Nanobody variants against the thioesterase PaaI

A strand phenylalanine, its aromatic ring sharing a surface with aliphatic and acidic helix residues, marked the site on the acyl-coenzyme A thioesterase PaaI from Sphingorhabdus sp. SMR4y. All structures and binding outcomes here were predicted by computation, and none was measured.

Target sequence: MTDTIPDNLAKLIEADQAPLERLGITFVRAEPGIVILAMTVEDSMTNSHGNCHGGFLFALADTAFAYVLADESRPPATLQASISFTSAARLGETVKAMASISRSGRRAGFAEVRLNGADDRLIAHFQGAGIR

Starting nanobody, numbered sequentially along its chain: QVQLQESGGGLVQAGGSLRLSCTVSGRDFDVNTLGWFRQAAGKGREFVAAMLLVVNKPYHTDSVKGRFTISKDSAKNTMYLQMNSLKPEDTAVYYCAHTNRFYRSSDDSKFNNWGQGTQVTVSS

That phenylalanine, target Phe27, initially met all three binding loops, through Asn32 in CDR1, Val54 in CDR2, and Asn100 and Phe102 in CDR3. Each variant was made from the running best and compared with it.

1. Tyr103→Asp in CDR3 ranked lower than the starting design. The tyrosine had rested against target Leu20, Glu21 and Gly24, and the variant could not be placed reliably. Aspartate probably gave up nonpolar contact while bringing a like charge near Glu21.

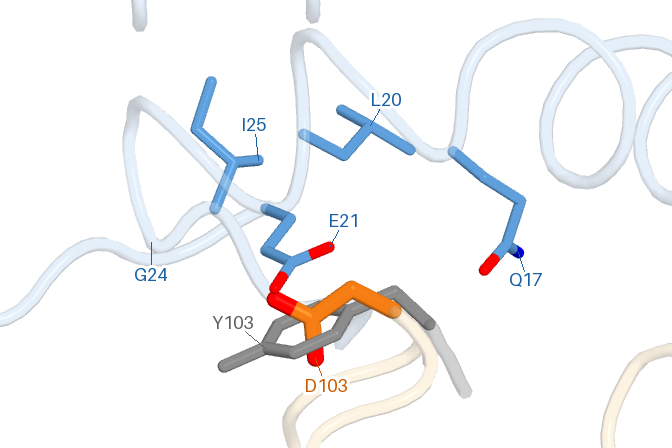
Tyr103→Asp beside target Leu20, Glu21 and Gly24, with the old side chain gray, the new one orange and target residues blue. Each close-up shows one of several predicted models, with close polar atoms joined by dashes; the discussion ignores those that don't recur across predictions.

2. Val31→Thr + Val54→Thr + Phe102→Ile left predicted binding about the same and was not kept. Thr31 preserved a backbone hydrogen bond to target Thr2, while the more polar Thr54 left target Phe27 and only grazed Ile13. Ile102 still met target Ile13, Leu20 and Phe27, suggesting that this hydrophobic patch did not require an aromatic partner.

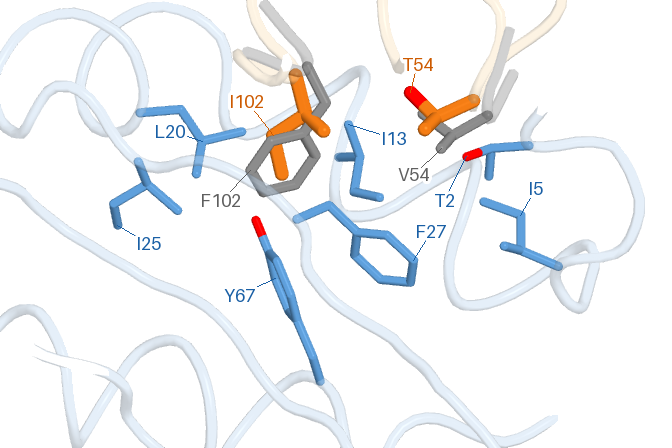
Phe102→Ile and Val54→Thr near target Ile13, Leu20 and Phe27.

3. Leu34→Phe + Leu52→Asp + Asn100→Arg was predicted to impair binding. The leucines, in CDR1 and CDR2, had only brushed target Met1 and Gln17, whereas Asn100 had lain against target Thr26 and paired with the Phe27 backbone. No dependable pose emerged, and the responsible mutation could not be identified.

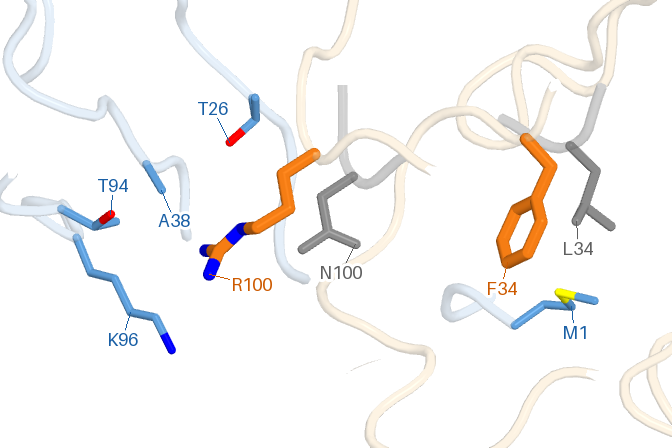
Asn100→Arg and Leu34→Phe with target Met1, Thr26 and Lys96.

4. Phe29→Glu + Phe102→Val ranked higher and became the running best. Position 29 in CDR1 made no steady contact before or after. Val102 retained target Ile13, Leu20 and Phe27 and the backbone hydrogen bond to Gln17, despite its shorter reach. A compact branched side chain may have fitted more easily, although neither mutation was tested alone.

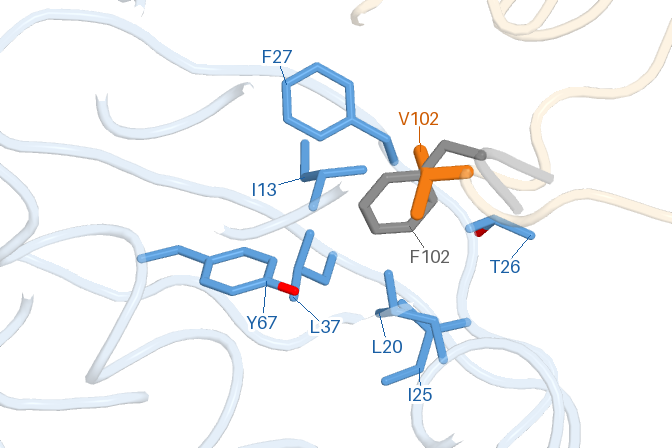
Phe102→Val among target Ile13, Leu20, Phe27 and Tyr67.

5. With Leu34→Met + Tyr103→His, predicted affinity was essentially unchanged, and the running best stood. Methionine touched target Met1 as leucine had, and histidine held target Leu20 and Glu21 but not Gly24. Binder Arg101 gained a salt bridge to target Glu42 while binder Asn100 lost its backbone bond to Phe27, so gains and losses may have cancelled.

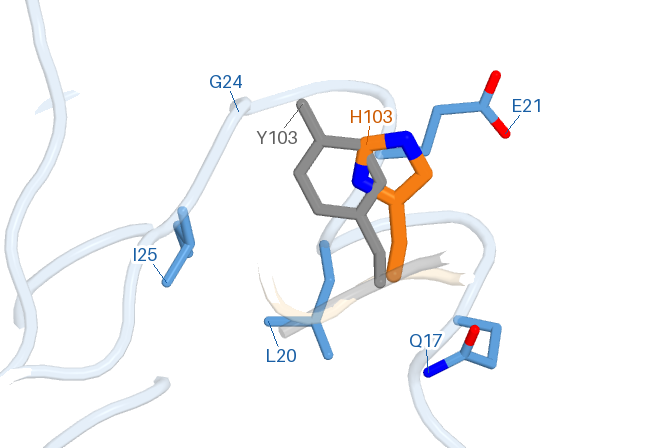
Tyr103→His beside target Leu20, Glu21 and Gly24.

6. Val54→Gln + Val102→Phe made predicted binding far weaker. Val54 had contacted target Ile5 and Ile13, and the variant had no credible pose. Phenylalanine at 102 had been accommodated in the starting design, which cast suspicion on the longer, polar glutamine among isoleucines, though both mutations could have contributed.

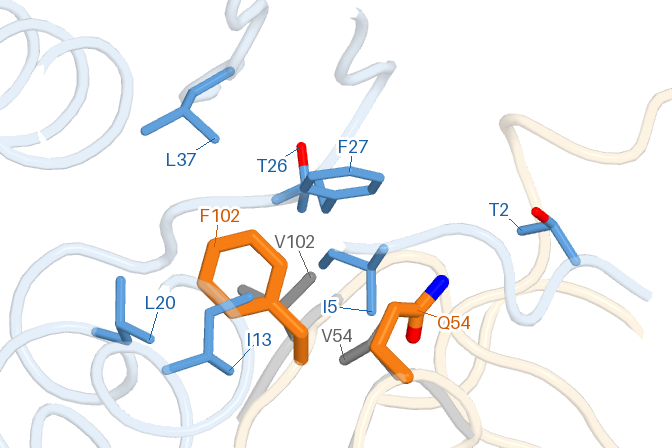
Val102→Phe and Val54→Gln near target Ile5, Ile13, Leu20 and Phe27.

7. Asn32→Lys + Tyr103→Gln ranked far lower. Asn32 had hydrogen-bonded to target Thr2 and the Phe27 backbone, a close arrangement that a long, charged lysine would probably struggle to reproduce. Glutamine also removed the ring lying against target Leu20. The complex was too uncertain to interpret, and the effects remained unseparated.

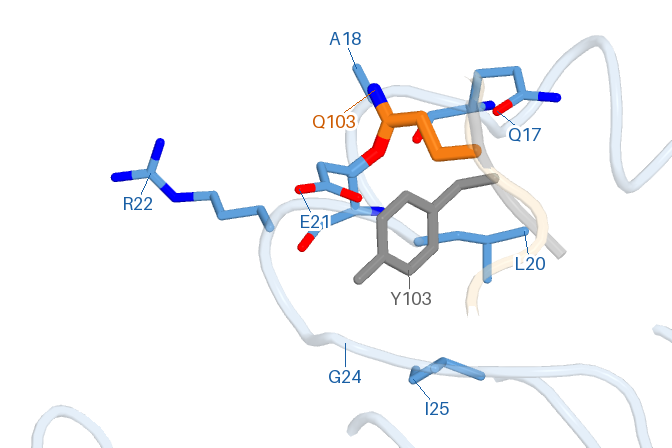
Tyr103→Gln with target Gln17, Leu20, Glu21 and Gly24.

8. Val55→Ile in CDR2 increased predicted affinity and was carried forward. Both side chains sat against Ala10, Ile13 and Glu14 on a target helix. Isoleucine's extra carbon plausibly filled that space better, and the gain came even though binder Asn100 lost its backbone bond to target Phe27.

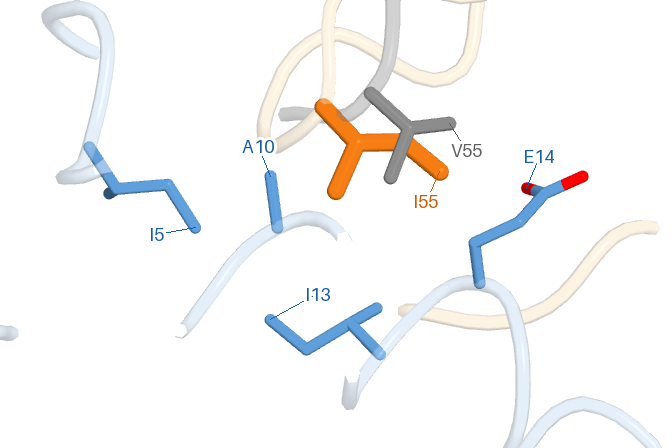
Val55→Ile against target Ala10, Ile13 and Glu14.

9. After Tyr103→Lys, predicted binding was weaker. Lysine lay along target Gln17 and Glu21 but left Leu20 and Gly24, and neighbouring binder Val102 lost its backbone bonds to target Gln17 and Ile25. Both charges had now fared poorly at 103, suggesting that nonpolar contact with Leu20 mattered more than complementing Glu21.

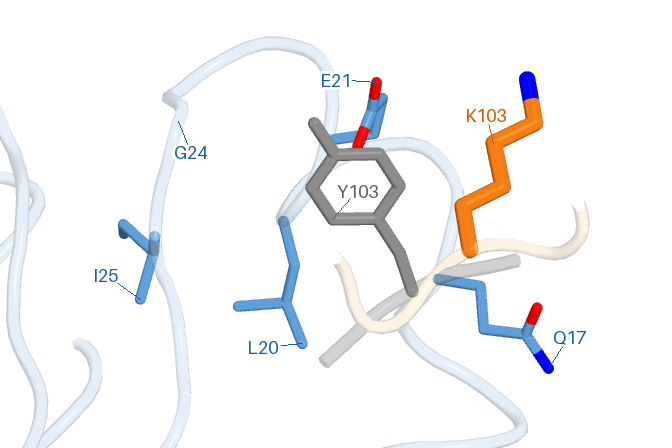
Tyr103→Lys beside target Gln17, Leu20 and Glu21.

10. Asp30→Phe + Asn100→His + Arg104→Gly decreased predicted affinity sharply. Phe30 in CDR1 reached target Val28 and Lys96, and His100 stayed against target Thr26. Gly104 in CDR3 kept a backbone bond to target Gln17 but forfeited arginine's salt bridge to Glu14. That loss was a plausible cause, although this variant did not isolate it.

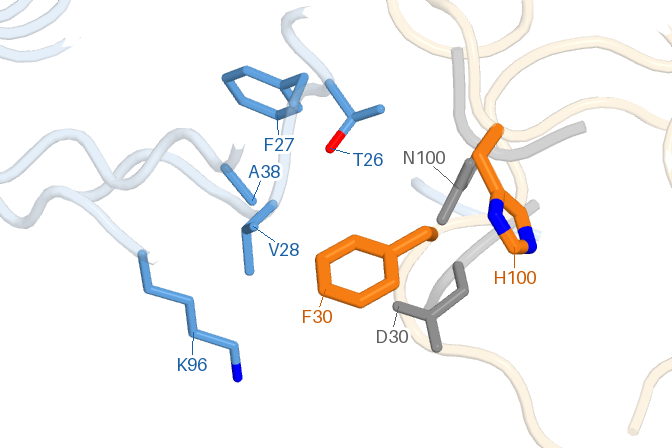
Asp30→Phe and Asn100→His near target Thr26, Val28 and Lys96.

11. Asn100→His + Tyr103→Ala + Ser105→Val, all in CDR3, was predicted to improve binding and became the running best. His100 restored backbone pairing with target Phe27, Ala103 kept contact with target Leu20 and Glu21, and Val105 merely skimmed Glu21. The credit could not be divided, but a ring at 103 was evidently dispensable in this combination.

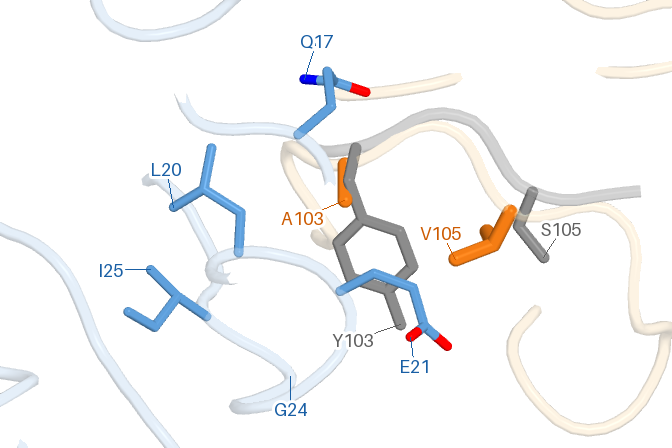
Tyr103→Ala and Ser105→Val with target Leu20, Glu21 and Gly24.

12. Asp30→Phe alone ranked far higher and was adopted. Aspartate had only grazed target Phe27, Val28 and Arg29, whereas phenylalanine spread across target Thr26, Val28, Thr94 and Lys96, whose methyl and methylene groups probably offered a good seat for a ring. Binder Glu29 also engaged, touching Val28 and forming a salt bridge with Lys96.

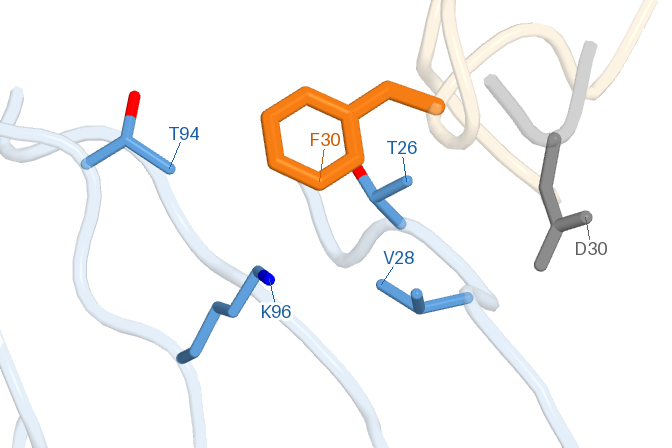
Asp30→Phe against target Thr26, Val28, Thr94 and Lys96, with the old binder laid onto the new pose.

13. Val54→His gave much weaker predicted binding. Valine had leaned on target Phe27, while histidine met target Ile5 and Ile13 instead. Binder Asn32 lost its hold on Phe27, and binder Ile55 parted from Ile13. The bulkier polar ring seemed to unsettle its neighbours, consistent with the glutamine variant and with the tolerance of valine-sized threonine.

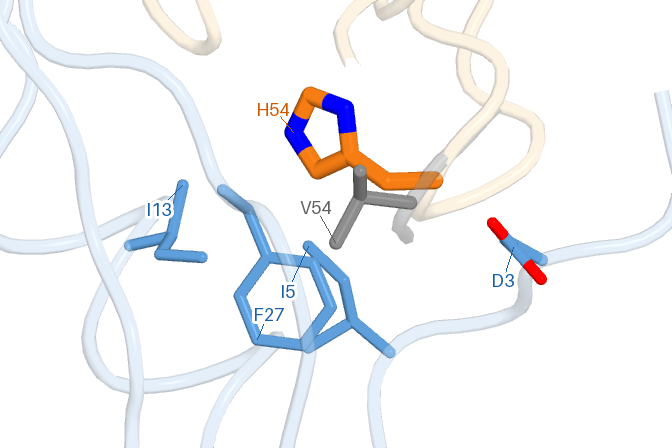
Val54→His among target Ile5, Ile13 and Phe27.

14. Arg104→Gly by itself was predicted to impair binding severely. The salt bridge to target Glu14 and hydrogen bonding to Gln17 disappeared, leaving only glancing contact. Binder Lys57 paired with Glu14 instead, without making up the loss. Arginine probably anchored CDR3, which glycine may also have loosened, and this offered a likely explanation for variant 10.

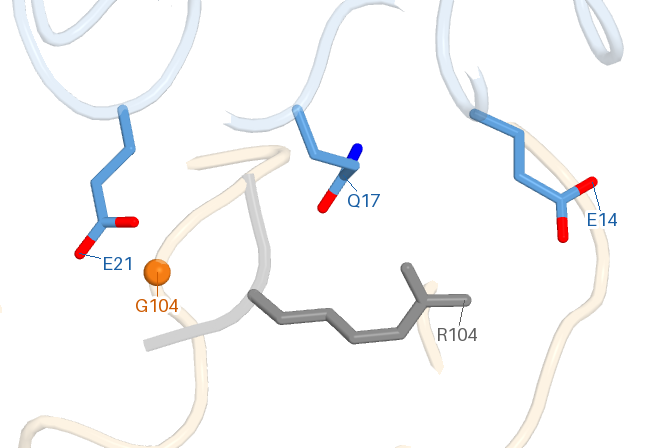
Arg104→Gly beside target Glu14, Gln17 and Glu21.

15. Val31→Met + Arg104→Gly ranked far below the running best. Met31 in CDR1 made only a faint contact with target Met1, where valine had had no steady partner. Gly104 again lacked arginine's bonds to target Glu14 and Gln17, which probably accounted for most of the drop.

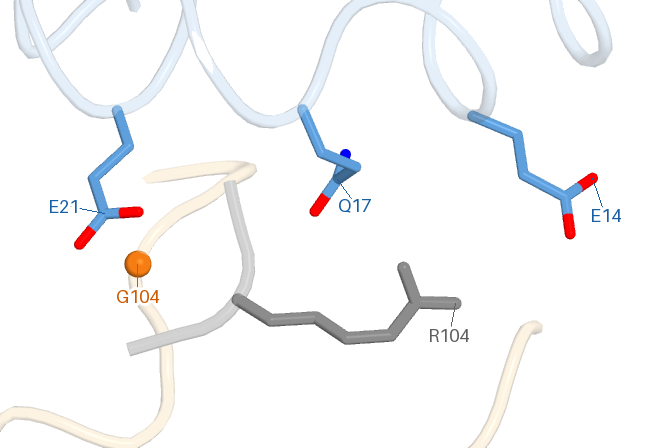
Arg104→Gly with target Glu14, Gln17 and Glu21.

16. For Val31→Met + Arg104→Gly + Ser106→Thr, predicted affinity decreased greatly. Neither position 31 nor position 106 in CDR3 held the target steadily, before or after. Arginine's links to target Glu14 and Gln17 were missing once more, and the accompanying mutations brought no evident rescue.

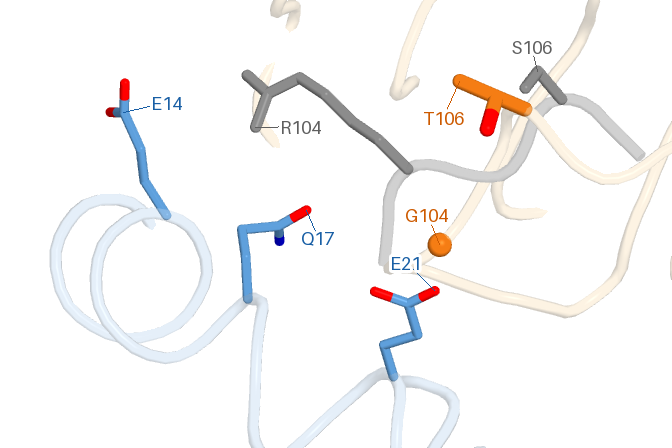
Arg104→Gly and Ser106→Thr near target Glu14, Gln17 and Glu21.

The best design overall was variant 12, which ranked far higher than the start and had a confidently predicted interface. It carried Phe29→Glu + Asp30→Phe + Val55→Ile + Asn100→His + Phe102→Val + Tyr103→Ala + Ser105→Val.

Final sequence: QVQLQESGGGLVQAGGSLRLSCTVSGRDEFVNTLGWFRQAAGKGREFVAAMLLVINKPYHTDSVKGRFTISKDSAKNTMYLQMNSLKPEDTAVYYCAHTHRVARVSDDSKFNNWGQGTQVTVSS

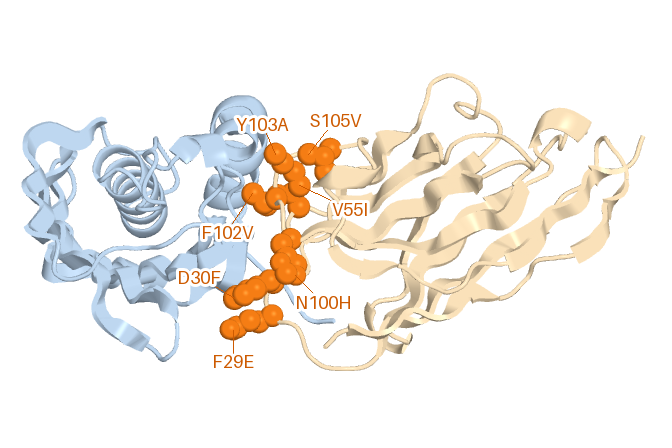
The whole final complex, with the target pale blue, the binder pale orange and side chains that differ from the start as orange spheres.

The predictions favored well-fitted hydrophobic side chains flanked by specific polar bonds. Single mutations gave the clearest support to phenylalanine at binder position 30 over the target strands, isoleucine at 55 against the helix, compact valine at 54 beside target Phe27, and arginine at 104 facing target Glu14 and Gln17. Combined mutations pointed less firmly to a branched aliphatic residue at 102 and an uncharged residue at 103 able to touch target Leu20. In the final model, binder Asn32 and His100 hydrogen-bonded to the strand bearing Phe27, while binder Glu29 and Arg101 paired with target Lys96 and Glu42, respectively.

The predictions disfavored either charge at binder position 103, larger polar residues at 54 and glycine at 104. Lysine at 32 and arginine at 100 remained suspect, although each was seen only alongside other mutations.